The target was a DUF5666 domain-containing protein from Gemmatimonadetes: MIRFLTRRDAVRTFPGLGALSILLLVPGHAFAQAHPNPATPDSLRQIQTMEPRIGPPGTEVSLYTENIPLQARVVVGLGAIGTGFEELGTGDQGEFGEIGATVSVPETATWDRAVVFIIFNGNFAPTGLSDPFHVTDEAGRIQRTGMIAGQENGCVTFEDRDGYAYTLAGNLGDAATGDYLIVEGAASRSVACPHADTIEVDRMEETEPFERPGPEPFR

The starting binder was a 118-residue nanobody: QVQLVESGGGLVQAGGSLRLSCAASGSISRIVFMGWYRQAPGKQRDFLAVIIDGDISFYADSVKGRFTISRDNAKNTAYLQMNSLKVEDTAVYYCAAELPSDPDFEYWGQGTQVTVSS

In silico complex, binder last:
């Protein structure tokens, strides 16, 4: 098996600094590359700590994770799954694979779609993903387009068009399972219902049905 | 040991479409991600798109909205659907894959040429 190893794409990661000139890793970091790589579950290279989980543009977010294999570059991005991403900067990786970073939610982030933080290596392979982060407006509100998926035990479940689930609280009027809605309201987190991400709805409107996210054309 | 074979490249007029395939073979227990990259003459290799865990994907800004990555896990094959092709998309396109149990290995295909004529 021949491995083709030309890696030059990192040059474009940090405009304004020529930051990639500092990304030529000194081999002295190579011993830390002996990070134990446990049989990591394939779905999770999850960022273990994301604090806060909700906030407007300009919010500083602390990210921390372990179990990331040692990598020559650590790039932190933000984007919605299935779309592009914005590079936020670099993080530090410890001798045992720990990655910690403090990043700011960019001014271009919008309140109408959940995003995730991504840790990339120098080839832009994702090596860590966060739970959903909710970008708010200045009043702490979000907007989501989705469908009421069910109602049980006083809990109303809403699935957005990206497949994320929420609890809806507040004034829901005549809304019922199967309704397609755009909802707006204060974002919070609660343990009262199965889905901790909560929208305290203060505005909603019907929208046209949409195709569920995900099916690719023929395979 | 894993091999990647790209296919589907060729000559196409601007505005046209192509679908690239990257088939993985060999001792494959599980592939964590598959990705597409390209390199034009005299330029560095650019990231285009990546897909992990079936449906989690991200795109470079230059191709977002025009290119779609997908994956058929039963066939261990990734696809890159390229629409609205431009002359500047002319390059050799490479796929890559990474396995969870061997983070020191990145597997790369040999590349497939895409040429977009005006």
């Amino acid at each position: 098996m021949i491995r083709f190893l030309t890696r030059r794409d990192a040059v474009r990661t940090f405009p304004g600094l020529g930051a990639l000139s500092i990304l030529l890793l000194v081999p002295g970091h190579a011993f830390a590359q002996a990070h134990p790589n446990p049989a990591t579950p394939d779905s999770l290279r999850q960022i273990q700590t994301m604090e806060p989980r909700i906030g407007p543009p300009g919010t500083e977010v602390s990210l921390y994770t372990e179990n990331i294999p040692l990598q020559a570059r650590v790039v932190v991005g933000l984007g919605a799954i299935g779309t592009g991403f914005e590079e936020l900067g670099t993080g530090d990786q410890g001798e045992f694979g720990e990655i910690g970073a403090t990043v700011s939610v960019p001014e271009t982030a919008t309140w109408d779609r959940a995003v995730v933080f991504i840790i990339f290596n120098g080839n832009f392979a994702p090596t860590g993903l966060s739970d959903p982060f909710h970008v708010t407006d200045e009043a702490g509100r979000i907007q989501r387009t989705g469908m009421i998926a069910g109602q049980e035990n006083g809990c109303v479940t809403f699935e957005d068009r990206d497949g994320y689930a929420y609890t809806l609280a507040g004034n829901l009027g005549d809304a019922a399972t199967g309704d397609y809605l755009i909802v707006e309201g204060a974002a919070s987190r609660s343990v009262a219902c199965p889905h901790a991400d909560t929208i305290e709805v203060d505005r909603m409107e019907e929208t046209e049905p949409f195709e569920r996210p995900g099916p690719e054309p023929f395979r | 040991q894993v091999q990647l074979v790209e296919s589907g490249g060729g000559l196409v007029q601007a505005g046209g479409s192509l679908r690239l395939s990257c088939a993985a073979s060999g001792s494959i227990s599980r592939i964590v991600f598959m990705g597409w990259y390209r390199q034009a003459p005299g330029k560095q290799r650019d990231f285009l798109a990546v897909i992990i865990d079936g449906d989690i994907s991200f795109y470079a800004d230059s191709v977002k909205g025009r290119f779609t990555i997908s994956r058929d896990n039963a066939k261990n094959t990734a696809y890159l659907q390229m629409n609205s092709l431009k002359v500047e998309d002319t390059a050799v396109y490479y796929c890559a894959a990474e396995l969870p149990s061997d983070p020191d290995f990145e597997y790369w295909g040999q590349g497939t040429q895409v040429t977009v004529s005006s």

The site centred on target loops around Ile81 and Pro126 and the neighbouring strands. Binder Phe58 lay among hydrophobic side chains there, while Ser57 and Tyr59, also in CDR2, formed backbone hydrogen bonds with target Gly82 and Thr83. Numbering runs sequentially along each chain, not by an antibody scheme. All structures and effects described here are predictions, untested by experiment.

## Mutant 1

In the Phe33Leu, Asp53Met mutant, predicted recognition of the target was far poorer than in the starting parent. Binder Phe33 had rested against target Ala125, and Asp53 against target Ser43. The mutant could not be placed reliably, leaving the cause unresolved.

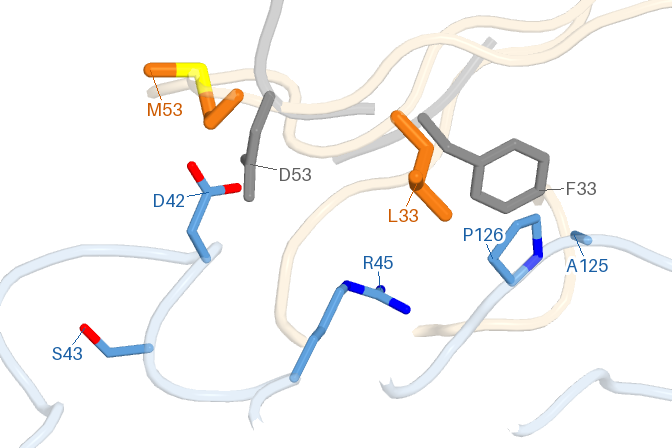
Phe33Leu and Asp53Met near target Ser43, Ala125 and Pro126, with old side chains gray, new ones orange and target residues blue. These views use one predicted model apiece and draw its polar contacts as dashes; the text goes by what most predictions agree on, which may be fewer bonds.

## Mutant 2

The binding prediction for Arg30Ser with Asp55Ser was a gain. The binder shifted and gave up Arg30's salt bridge to target Asp42, while Ser55 grazed target Ile81. Binder Asp55 had been close to target Glu216, so relief of charge repulsion may have outweighed the lost bridge. This mutant became the parent.

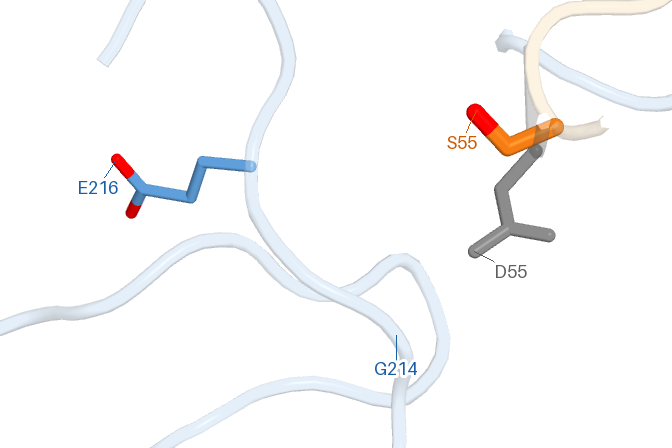
Asp55Ser near target Gly214 and Glu216.

## Mutant 3

With Val32Glu and Ile56Leu introduced, predicted affinity fell sharply. In CDR1, Val32 had touched target Ser43, whereas Glu32 brought a negative charge near target Asp42, probably repelling it. Leu56 preserved contacts with target Ile81 and Leu129, although binder Phe58 lost Ile81 as the pose changed.

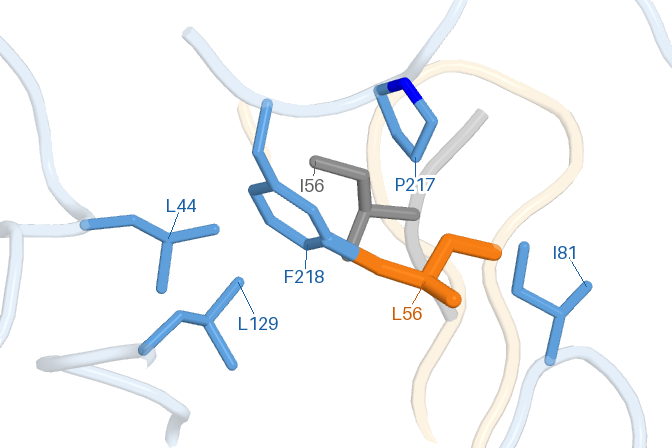
Ile56Leu near target Leu44, Ile81 and Leu129.

## Mutant 4

The binder carrying Phe33Gln, Ser55Asp and Glu98Asp was predicted to underperform the parent. Gln33 stayed against target Pro126 and added a hydrogen bond to its backbone, perhaps too little to compensate for the aromatic ring. Binder positions 55 and 56 lost touch with target Ile81, while Asp98, like Glu98, only brushed target Ala125.

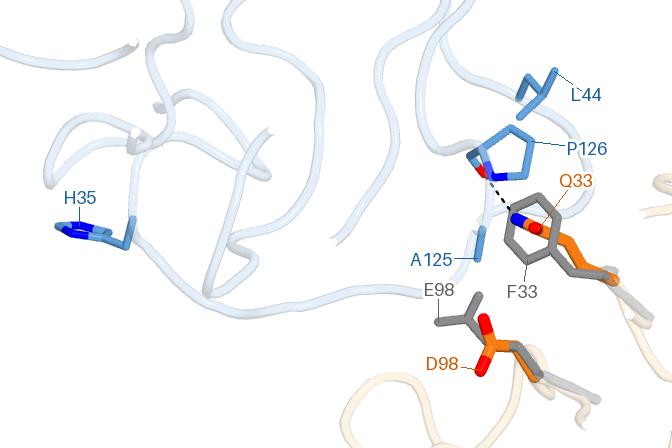
Phe33Gln and Glu98Asp near target Ala125 and Pro126.

## Mutant 5

Pro100Glu with Asp104Asn tightened the modelled hold on the target. Neither CDR3 position had made a stable contact in the parent. Now Glu100 skimmed target Pro41 and Asp42, while Asn104 met target Pro69 and hydrogen-bonded to Gln71 and the Leu70 backbone. An amide can donate hydrogen bonds, unlike a carboxylate, which may have helped. Both substitutions were carried forward.

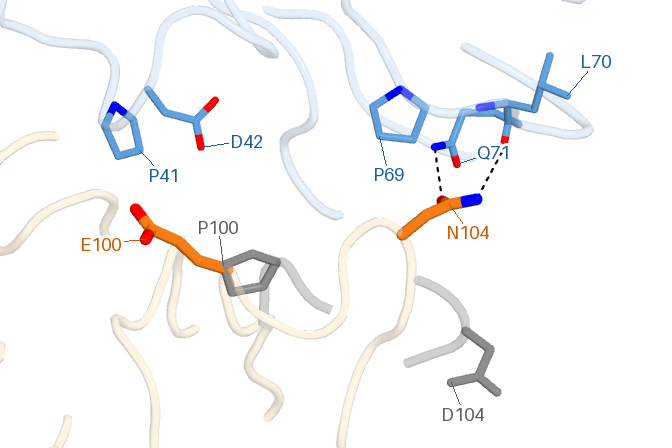
Pro100Glu and Asp104Asn near target Pro41, Pro69 and Gln71, with the parent laid onto the new pose.

## Mutant 6

With Phe33Asp and Tyr59Leu, the binder was expected to bind far less avidly. Phe33 had covered target Ala125 and Pro126, and Tyr59 had lain along target Gly82 and Thr83. No dependable pose emerged, but burying a charge against the nonpolar alanine and proline would plausibly be costly.

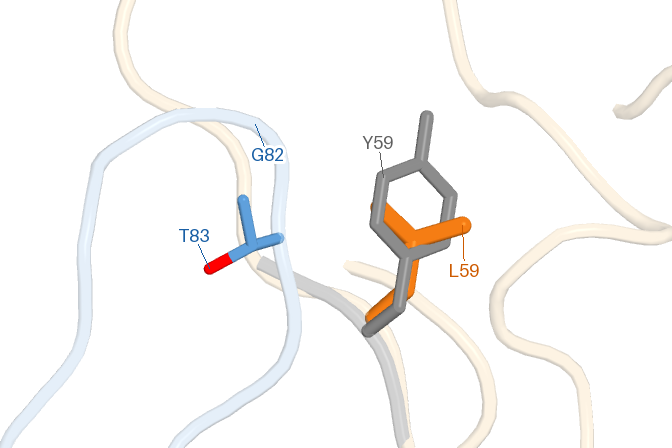
Tyr59Leu near target Gly82 and Thr83, with the mutant laid onto the parent's pose.

## Mutant 7

In the Phe33Trp, Ser57Thr, Glu106Asn mutant, predicted recognition improved over the parent. Trp33 retained the contacts with target Ala125 and Pro126 and hydrogen-bonded to the latter's backbone. Tryptophan offers both an aromatic face and a donor, a plausible source of the gain. Thr57 kept the backbone bond to target Gly82, while Asn106 kept target Asn121 but released Asn123 and Ala125. This mutant became the parent.

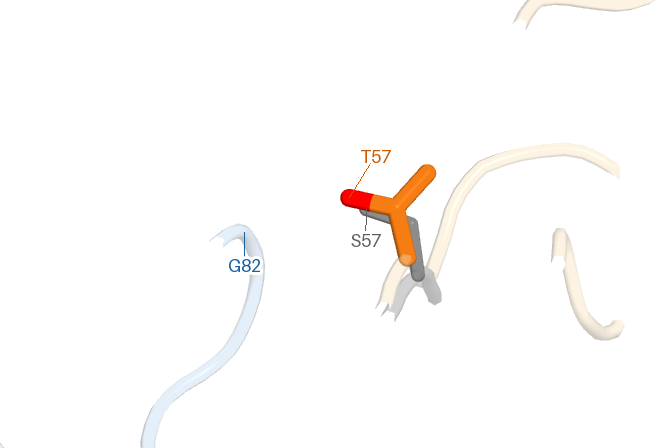
Ser57Thr beside target Gly82.

## Mutant 8

The binding prediction for Val32Phe with Phe58Trp was a large loss. Binder position 32 moved from target Leu44 to Arg45. Trp58 retained target Gly79, Ala80, Val116 and Ile118 but lost Ile81. The pose shifted, suggesting that one or both larger side chains fitted poorly.

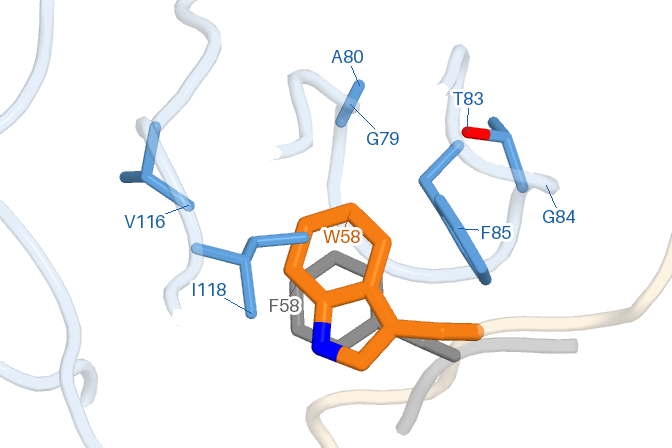
Phe58Trp near target Gly79, Ala80, Val116 and Ile118.

## Mutant 9

With Trp33Phe and Glu98Ser introduced, computed affinity fell steeply. Phe33 still covered target Ala125 and Pro126 but lacked the hydrogen bond. In the parent, Glu98 had formed a salt bridge with target Arg45, which the short, neutral serine could not replace. Either loss could have mattered.

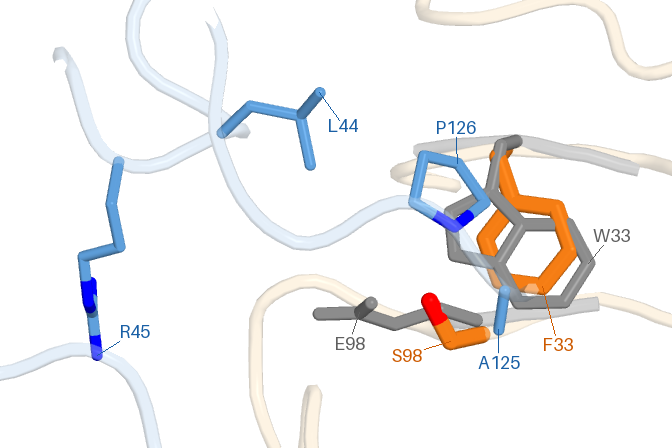
Trp33Phe and Glu98Ser near target Arg45, Ala125 and Pro126.

## Mutant 10

The binder carrying Ser55Gly, Glu98Thr and Phe105Asn was predicted to underperform the parent by a wide margin. Position 55 remained at the fringe, and position 105 made no lasting contact before or after. The salt bridge to target Arg45 again disappeared, a likely contributor, and the shifted binder also lost Trp33's hydrogen bond.

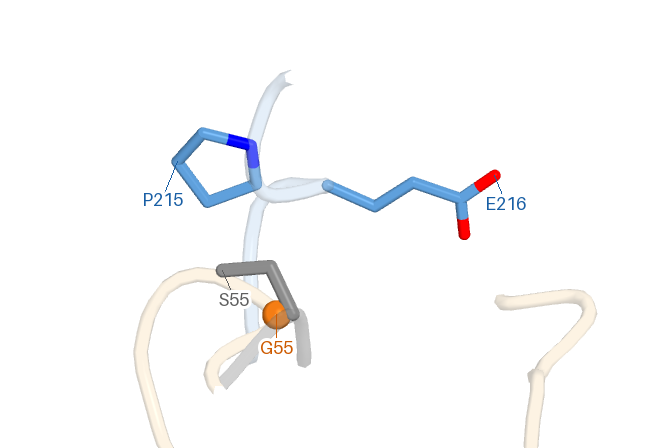
Ser55Gly near target Pro215 and Glu216.

## Mutant 11

Ile52Val with Thr57Ile made the modelled hold much looser. Ile52 had touched target Leu44, Pro126 and Leu129, but the shorter valine no longer reached Leu129. Ile57 lost the backbone bond to target Gly82 and only grazed that loop. Together these changes may have unseated CDR2.

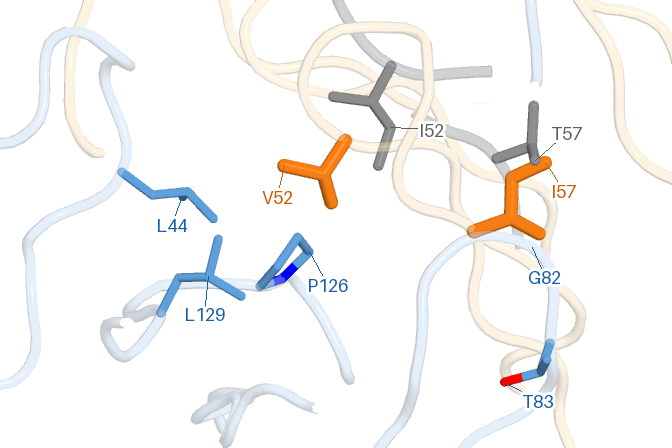
Ile52Val and Thr57Ile near target Leu44, Gly82, Pro126 and Leu129.

## Mutant 12

With Val32Tyr, Asp53Gly and Ser55Leu, the binder was expected to bind much less avidly. Tyr32, like Phe32 earlier, left target Leu44 for Arg45. Gly53 gave up contact with target Ser43 and a hydrogen bond to the Leu44 backbone. Leu55 settled against target Pro215, apparently without making up the difference.

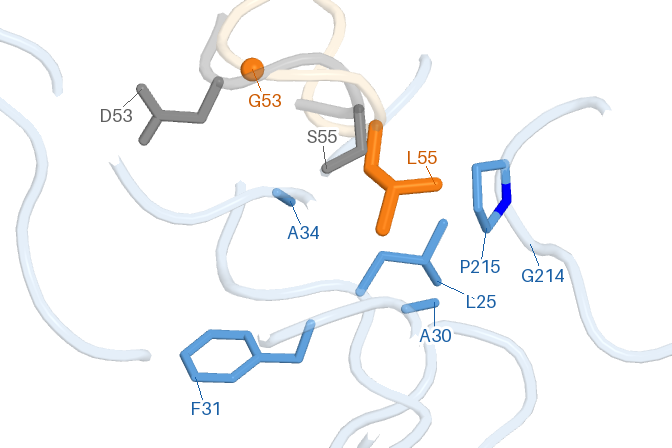
Asp53Gly and Ser55Leu with target Phe31, Gly214 and Pro215, the parent laid onto the new pose.

## Mutant 13

In the Glu100Leu, Asn104Asp mutant, predicted recognition was poorer than in the parent. The two positions still met target Pro41 and Pro69, respectively, although binder Phe58 lost target Ala80. These contacts did not clearly explain the decline.

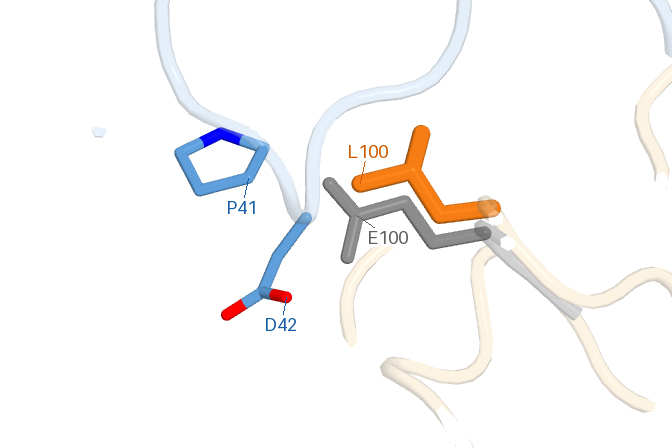
Glu100Leu near target Pro41 and Asp42.

## Mutant 14

The binding prediction for Ser30Lys with Asn106Glu was essentially no change. Ser30 had by now settled against target Asp42, which Lys30 only brushed. Glu106 kept target Asn121 and regained Asn123 and Ala125, while binder Asp53 lost its hydrogen bond. Gains and losses may have cancelled, and the parent was retained.

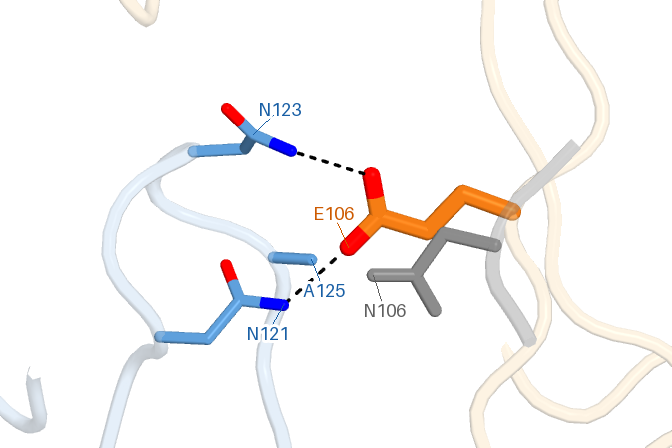
Asn106Glu near target Asn121, Asn123 and Ala125.

## Mutant 15

With Trp33Met and Pro103Tyr introduced, predicted affinity dropped greatly. Met33 touched target Pro126 but lost both Ala125 and the backbone hydrogen bond. Tyr103 engaged target Pro69 more fully than proline had, yet the binder shifted and its Tyr37 left target Phe124. Losing the indole ring was a plausible cause.

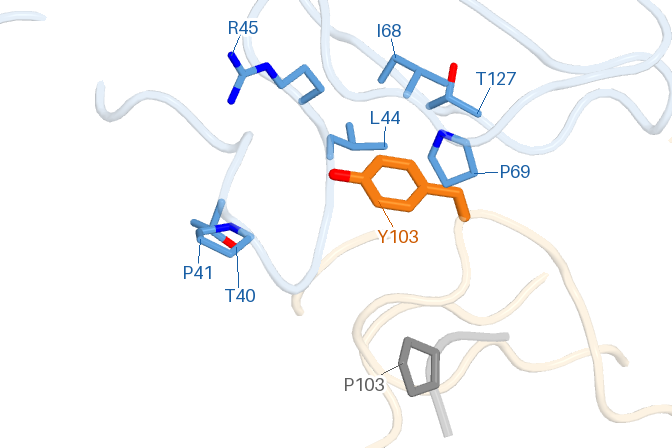
Pro103Tyr near target Arg45 and Pro69, with the parent laid onto the new pose.

## The resulting design

Mutant 7 was the best overall, with a confidently modelled interface and far better predicted binding than the start. It carried Arg30Ser, Phe33Trp, Asp55Ser, Ser57Thr, Pro100Glu, Asp104Asn and Glu106Asn.

Its sequence was: QVQLVESGGGLVQAGGSLRLSCAASGSISSIVWMGWYRQAPGKQRDFLAVIIDGSITFYADSVKGRFTISRDNAKNTAYLQMNSLKVEDTAVYYCAAELESDPNFNYWGQGTQVTVSS

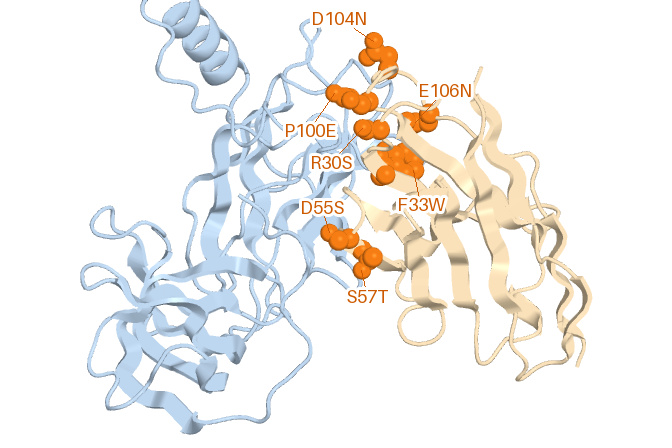
The final complex, with the target pale blue, the binder pale orange and the substituted side chains as orange spheres.

Because every mutant combined substitutions, preferences at single positions remained inferences. The predictions favored a hydrophobic centre: binder Trp33 over target Ala125 and Pro126, Ile52 reaching target Leu129, and Phe58 against target Ile81, Val116 and Ile118. Backbone bonds from binder Thr57 and Tyr59 secured target Gly82 and Thr83, while framework Tyr37 and Phe47, never varied, met target Phe124.

Around this centre, the predictions favored a compact Val32 and a hydrogen-bonding Asp53 at target Leu44, Glu98 paired with target Arg45, and Glu100 together with Asn104. Binder positions 30 and 106 appeared more tolerant. The changes to avoid were acidic residues at 32, 33 or 55, larger rings at 32 or 58, shorter side chains at 52, 53 or 98, and loss of the aromatic hydrogen-bond donor at 33.